Mutating a nanobody against an ABM domain-containing protein

The target is an ABM domain-containing protein from Purpureocillium.

Target sequence: MTLTTKRGLSVHISLFIAPENVSRFFEAFKPVYEKTLAEPECLFIEAYLASDDPGHIRLVENWDASVEFLKARSGREEFKDYFAFIETLFVKPRRIEVFNRLDGFYAARE

Starting nanobody, numbered sequentially along the chain: EVQLAESGGGLVEPGGSLRLSCAASGRTFSIDYDGWGRQAPGKQRELVATITSRGNAFYVDSVKGRFTISRDNAKNTVYLQMNSLKPEDTAVYYCNARFYDDDLFGTKSWGQGTQVTVSS

Co-folded model of the target and the binder:
């Protein structure tokens, strides 16, 4: 079986924030989330709280886009203040992982 | 490669002021944002302030109103003005820069650090 990866990318992000600042994060994130959702290349975006760590936020984003597109997007003027601000909330460095989405291993119920 | 060099640390009495400088060599500061962090004895390094290339600045709560981050793009230098210093501000201060090289949100580099001591 040959694995193919023509479904695009998945970006998995962990943020580590003091629990008292989680609401400040989501206030800043909301307009970014809405802009991201409006982009046609964004196929999926969801935010999570870790069940055993109240300050650990996970974001998962699936993109019909290249790594080069995502790198360029992260440098857009409209996101610079957001990135500079949210880093002041981190208790340790964020973790970002990028994956190629596999053809044949995706299912979601409505 | 970028190399970051901090300067301006020293010994100061409580209530005093210091101005730290961070110079980059090898390449300019990033087009995204830069910052200052600090590490007190026996503690983890913590971020203190960030500044974007356009000069928009953000601070952790413990230094708001006392510290000011600024930049001079012509000199490739970032500054941290520290006023109303407290003994709790005693730490090694590090500048950092974030560069869009191989990572999605850039790679953070730190300098060697400059000691700030606030003695009561």
């Amino acid at each position: 079986m040959t694995l193919t990866t023509k479904r695009g990318l998945s970006v998995h992000i962990s943020l580590f924030i003091a629990p008292e600042n989680v609401s400040r994060f989501f206030e800043a994130f909301k307009p970014v989330y809405e802009k991201t959702l409006a982009e046609p290349e964004c196929l999926f975006i969801e935010a999570y709280l870790a069940s055993d760590d109240p300050g650990h936020i996970r974001l998962v984003e699936n993109w019909d886009a290249s790594v080069e597109f995502l790198k360029a997007r992260s440098g857009r003027e409209e996101f610079k203040d957001y990135f500079a601000f949210i880093e002041t909330l981190f208790v340790k460095p964020r973790r970002i992982e990028v994956f190629n989405r596999l053809d044949g291993f995706y299912a979601a119920r409505e | 490669e970028v190399q970051l060099a901090e300067s301006g640390g020293g010994l100061v009495e409580p209530g005093g002021s210091l101005r730290l400088s961070c110079a980059a060599s090898g390449r300019t500061f990033s087009i995204d944002y830069d910052g200052w962090g600090r590490q007190a004895p026996g503690k983890q390094r913590e971020l203190v302030a960030t500044i974007t290339s356009r000069g928009n600045a953000f601070y952790v709560d413990s230094v708001k109103g006392r510290f000011t981050i600024s930049r001079d793009n012509a000199k490739n230098t970032v500054y941290l003005q520290m006023n109303s210093l407290k003994p709790e501000d005693t730490a090694v201060y590090y500048c950092n820069a974030r560069f869009y090289d191989d990572d999605l949100f850039g790679t953070k580099s730190w300098g060697q650090g400059t000691q700030v001591t606030v003695s009561s």

All structures and outcomes here are computed predictions, untested by experiment.

Round 1 mutates the binder's tyrosine 33 to phenylalanine and tyrosine 100 to arginine. In silico, affinity is on par with the start, which remains the working design. Tyr33, in CDR1, rests on target Phe83, Ala84 and Glu87 and hydrogen-bonds to Glu87, while Tyr100, in CDR3, lies against target Ser74 and Gly75. Neither replacement holds a lasting contact, so the tolerance is unexplained.

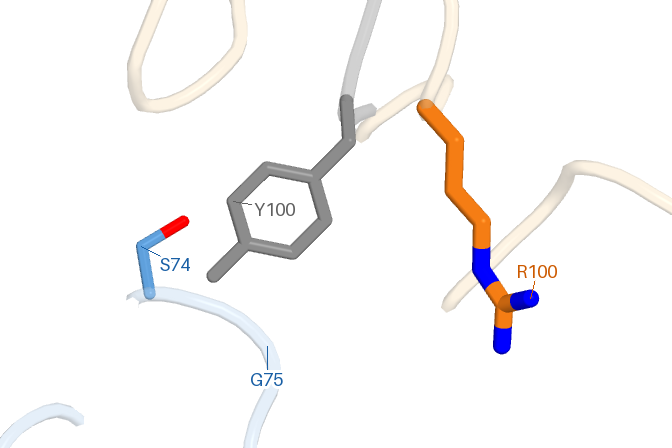
Tyrosine 100 to arginine, with the old side chain gray, the new one orange, and target Ser74 and Gly75 blue. These views use one predicted model apiece and draw its polar contacts as dashes; the discussion ignores those that don't recur across predictions.

Round 2 changes phenylalanine 58 to valine and arginine 98 to leucine. The predicted verdict is strongly detrimental. Phe58, in CDR2, covers Asp81, Ala84 and Phe85 on a target helix, and Arg98, in CDR3, forms a salt bridge with target Glu87. The variant cannot be placed reliably; losing either the ring or the charge could be responsible.

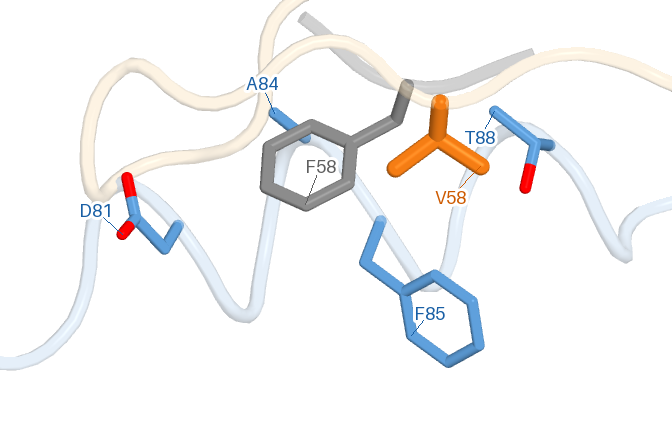
Phenylalanine 58 to valine, overlaid on the earlier pose, with target Asp81, Ala84 and Phe85.

Under round 3's mutations, phenylalanine 58 to leucine and aspartate 102 to tyrosine, modelled binding is far worse. No dependable pose emerges. Leucine may cover the target helix less well than a flat ring, or tyrosine may disturb CDR3, where Asp102 makes a backbone hydrogen bond with target Lys71.

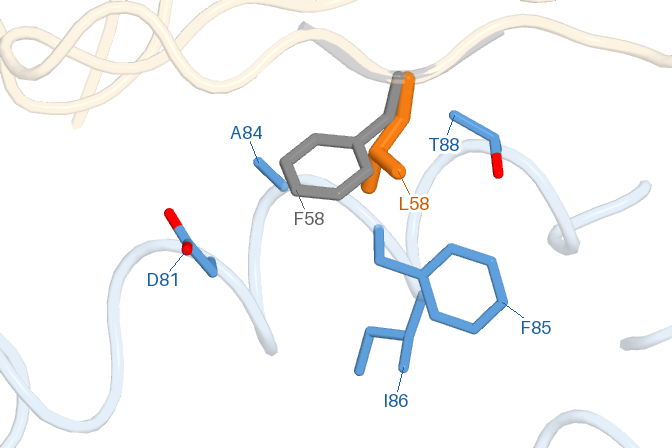
Phenylalanine 58 to leucine, overlaid on the earlier pose, with target Asp81, Ala84 and Phe85.

Round 4 combines tyrosine 33 to histidine, phenylalanine 58 to tyrosine, arginine 98 to lysine and aspartate 101 to methionine. With these applied, binding is expected to be reduced. His33 and Lys98 still bond to target Glu87, Tyr58 adds a hydrogen bond to target Asp81, and Met101 reaches target Ile96. However, the pose shifts, position 33 leaves target Phe83, and binder Leu104 loses target Leu70, Lys71 and Ser74, which may outweigh the gains.

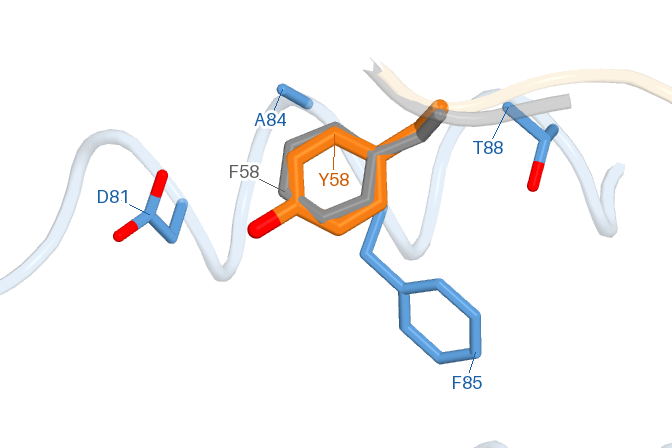
Phenylalanine 58 to tyrosine, with target Asp81, Ala84 and Phe85.

Round 5 changes aspartate 32 to leucine and lysine 108 to serine. Computed affinity improves, and this becomes the working design. Position 32, in CDR1, only grazes the target either way. Binder Thr52 gains packing on target Asp81, but positions 98 and 108 both lose salt bridges to target Glu87, so the contacts do not readily explain the improvement.

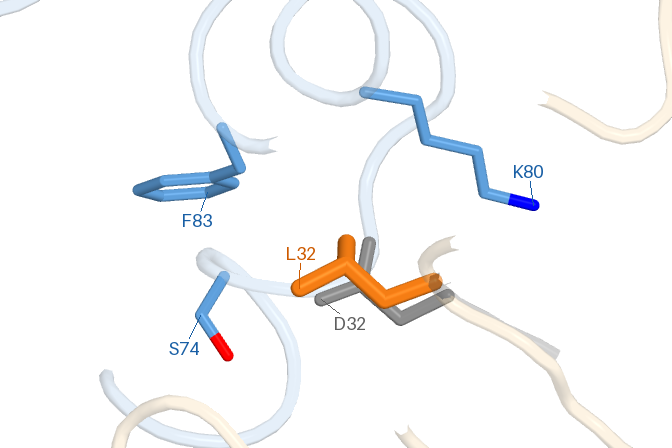
Aspartate 32 to leucine, with target Ser74, Lys80 and Phe83.

Round 6 tries phenylalanine 58 to tyrosine and tyrosine 100 to leucine. The predicted verdict is beneficial, and both carry forward. Tyr58 preserves the ring's packing and adds a hydrogen bond to target Asp81, whereas Leu100 merely brushes target Gly75, where tyrosine had rested. A hydroxyl suits a neighbouring carboxylate and plausibly helps, though the two effects cannot be separated.

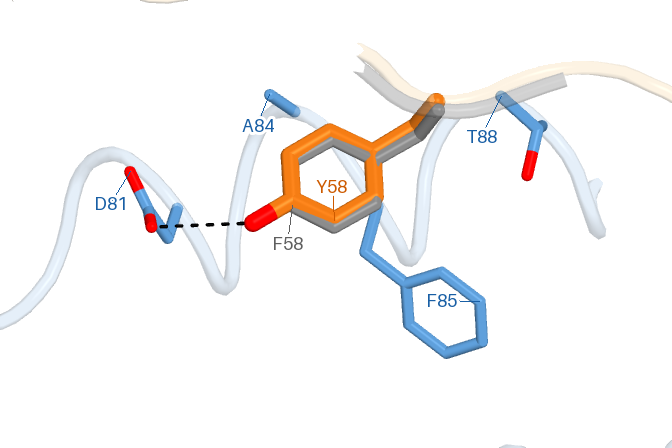
Phenylalanine 58 to tyrosine, beside target Asp81, Ala84, Phe85 and Thr88.

Under serine 53 to arginine and arginine 98 to lysine, in round 7, predicted binding is far worse than the working design's. Ser53, in CDR2, skims target Glu77, and binder Arg98 sits near the like-charged target Arg94. Without a trustworthy pose for the variant, the cause stays open.

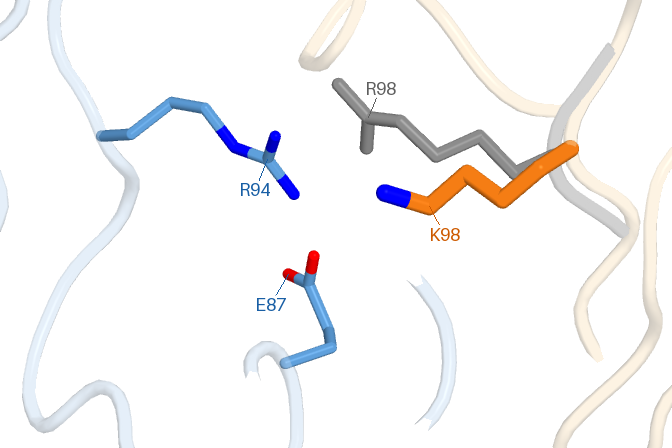
Arginine 98 to lysine, overlaid on the earlier pose, with target Glu87 and Arg94.

With asparagine 56 to histidine and tyrosine 59 to phenylalanine applied in round 8, binding is expected to be maintained, and neither is kept. Both CDR2 swaps preserve their roles: His56 still hydrogen-bonds to target Asp81, and position 59 still grazes target Thr88. Binder Thr52 loses a hydrogen bond to Asp81 without evident cost.

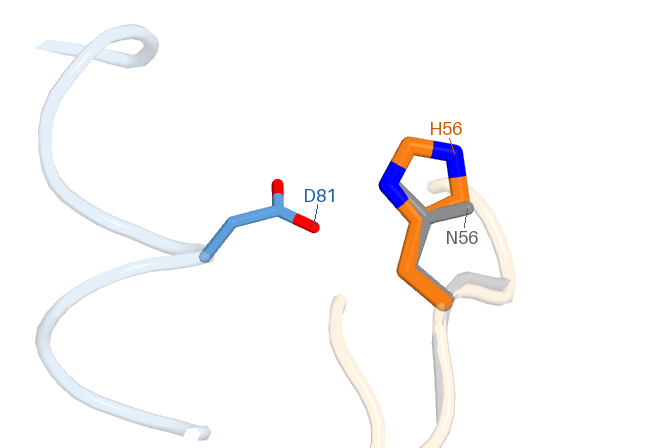
Asparagine 56 to histidine, with target Asp81.

Round 9 changes tyrosine 58 to phenylalanine and aspartate 102 to isoleucine. In silico, affinity declines sharply. The pose shifts, binder positions 52 and 58 lose their hydrogen bonds to target Asp81, and position 102 loses its backbone bond to target Lys71. Both CDR2 and CDR3 seem to be loosened.

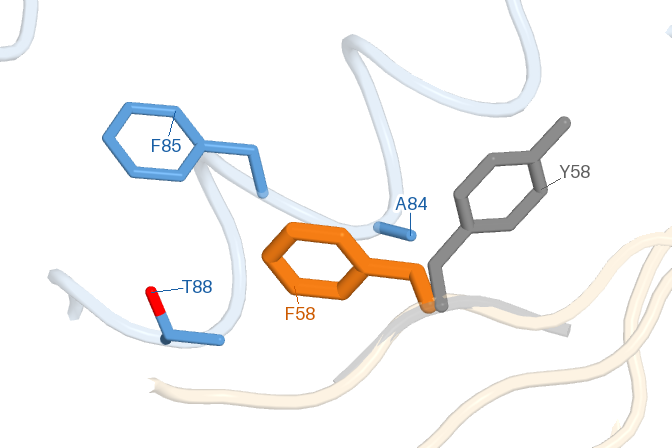
Tyrosine 58 to phenylalanine, the old binder overlaid on the new pose, with target Ala84, Phe85 and Thr88.

Round 10 pairs arginine 54 to methionine with tyrosine 58 to aspartate. The computed verdict is severely detrimental. Arg54 has only a glancing contact with target Glu77 at this stage. The variant has no reliable pose, but Asp58 would remove the ring and set a negative charge beside target Asp81, a likely mismatch.

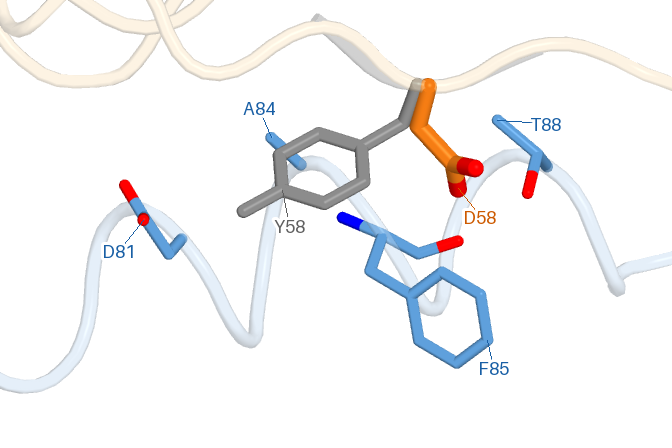
Tyrosine 58 to aspartate, overlaid on the earlier pose, with target Asp81, Ala84 and Phe85.

Under round 11's threonine 50 to asparagine and leucine 104 to threonine, modelled binding is much worse. Thr50 hydrogen-bonds to the backbone of target Ala84, and Leu104 nestles against target Val11, Leu70 and Lys71. The new pose is uncertain, but asparagine may misplace that bond, and small, polar threonine may suit the greasy patch poorly.

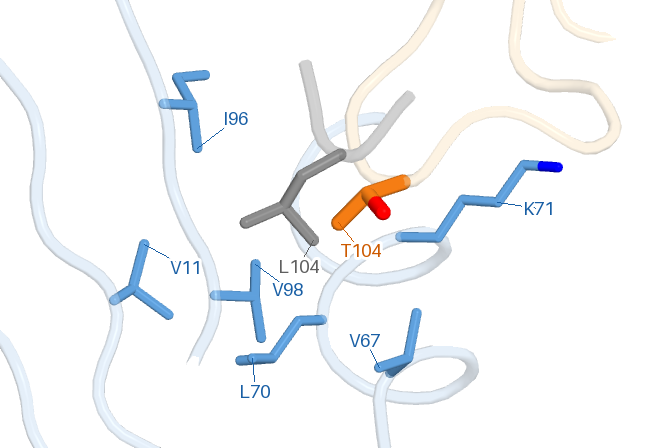
Leucine 104 to threonine, with target Val11, Leu70 and Lys71.

Round 12 reverts leucine 32 to aspartate and tyrosine 58 to phenylalanine. With both applied, predicted binding is greatly reduced. Position 32 stays peripheral and Phe58 keeps its packing, but positions 52 and 58 again lose their hydrogen bonds to target Asp81. This suggests the hydroxyl matters, although the restored charge at 32 could contribute.

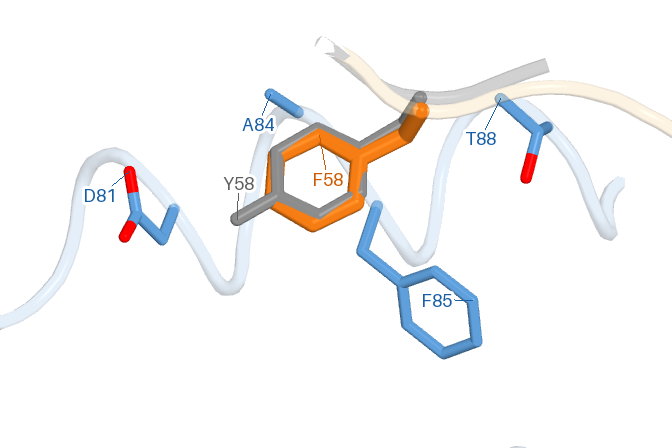
Tyrosine 58 to phenylalanine, with target Asp81, Ala84 and Phe85.

Round 13 mutates tyrosine 33 to serine and aspartate 102 to glycine. Computed affinity falls steeply. Ser33 gives up target Phe83, Ala84 and Glu87, while Gly102 retains the backbone bond to target Lys71. Phe33 lost the same contacts in round 1 without a net penalty, so missing ring bulk or a floppier CDR3 may be the better explanation.

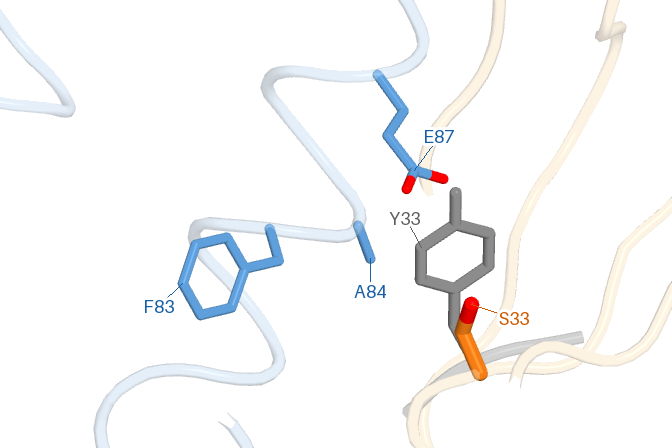
Tyrosine 33 to serine, with target Phe83, Ala84 and Glu87.

Round 14 tries arginine 54 to lysine and aspartate 103 to glutamate. The predicted verdict is beneficial, and both join the working design. Lys54 packs against target Glu77 and forms a salt bridge where arginine had come to make little contact; position 103 still only skims target Lys71. The recovered charge pair is a plausible contributor.

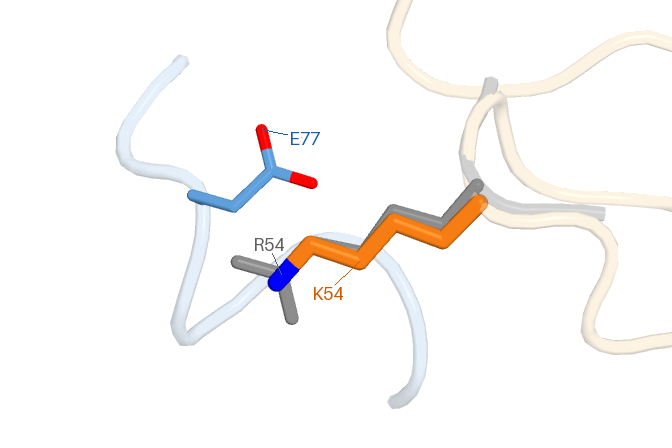
Arginine 54 to lysine, with target Glu77.

Round 15 combines tyrosine 58 to phenylalanine, leucine 100 to threonine, leucine 104 to valine and phenylalanine 105 to tyrosine. Under these, modelled binding is worse. Tyr105 keeps the ring's contacts with target Ile13, Ser74, Phe83 and Ile96 and adds a hydrogen bond to target Glu61. Meanwhile, Phe58 cannot hydrogen-bond to target Asp81, Thr100 eases off target Gly75, and Val104 trades target Lys71 for Val98. The blame may be shared.

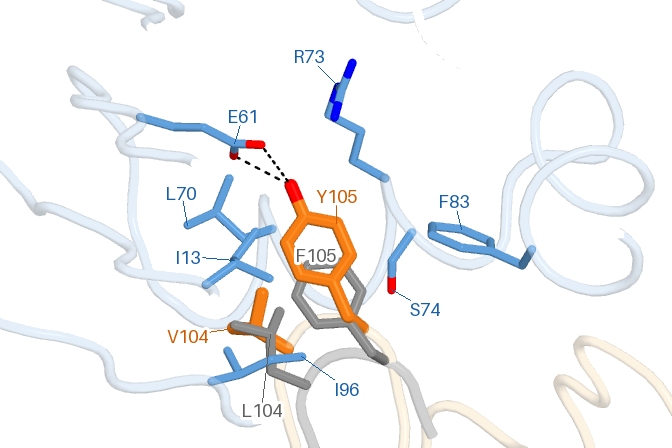
Phenylalanine 105 to tyrosine and leucine 104 to valine, with target Ile13, Glu61, Leu70, Phe83 and Ile96.

With tyrosine 33 to histidine and tyrosine 58 to histidine applied in round 16, binding is expected to be reduced. Their hydrogen bonds survive, but His33 no longer leans on target Phe83, nor His58 on target Asp81, and binder Ile31 loses its backbone bond to target Lys80. The smaller rings seem to supply tyrosine's polarity without its coverage.

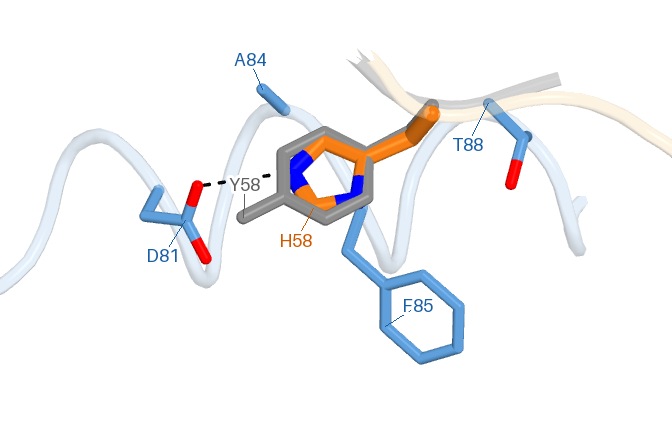
Tyrosine 58 to histidine, with target Asp81, Ala84 and Phe85.

Round 17 changes phenylalanine 29 to serine, serine 53 to glycine, phenylalanine 99 to valine and leucine 104 to isoleucine. In silico, affinity improves, and all four are kept. Ser29, Gly53 and Val99 make no persistent target contact. Ile104 stays on target Leu70, leaves Lys71 and makes a backbone hydrogen bond with Ser74. Elsewhere, binder Arg98 regains its salt bridge to target Glu87, while Lys54 loses its own to target Glu77. These mixed changes single out no cause.

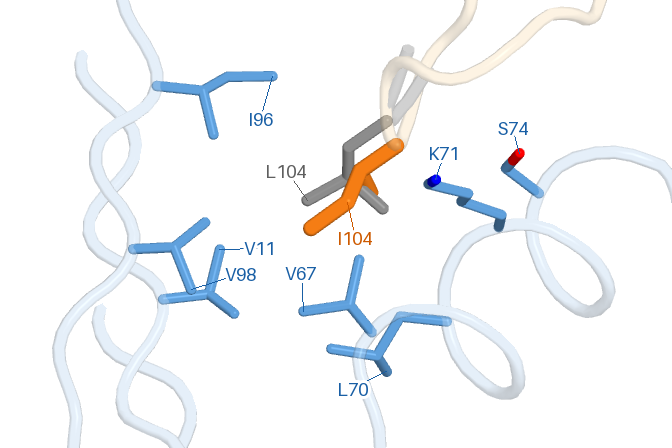
Leucine 104 to isoleucine, with target Leu70, Lys71 and Ser74.

The best design carries the mutations of rounds 5, 6, 14 and 17. It has a confidently modelled interface and is predicted to bind far better than the start.

Final sequence: EVQLAESGGGLVEPGGSLRLSCAASGRTSSILYDGWGRQAPGKQRELVATITGKGNAYYVDSVKGRFTISRDNAKNTVYLQMNSLKPEDTAVYYCNARVLDDEIFGTSSWGQGTQVTVSS

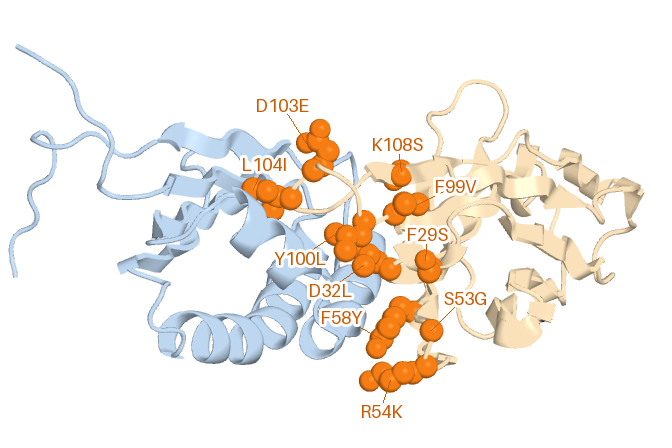
The final complex, with the target pale blue, the binder pale orange and side chains that differ from the start as orange spheres.

The predictions favor a binder that combines packing with hydrogen bonds along the target helix from Lys80 to Thr88. Since no mutation was made alone, each preference is an inference. The clearest is tyrosine at binder position 58, covering target Ala84 and Phe85 and joining binder Thr52 and Asn56 in bonding to target Asp81. Alongside it, they favor a large aromatic ring at 33, threonine at 50, lysine at 54 near target Glu77, and arginine at 98 near target Glu87.

In CDR3, they favor leucine or isoleucine at 104 against target Leu70, and phenylalanine at 105 among target Ile13, Phe83 and Ile96. They argue against aliphatic or acidic residues at 58, removing that position's hydroxyl, histidine in place of Tyr33 or Tyr58, and small polar side chains at 33 or 104.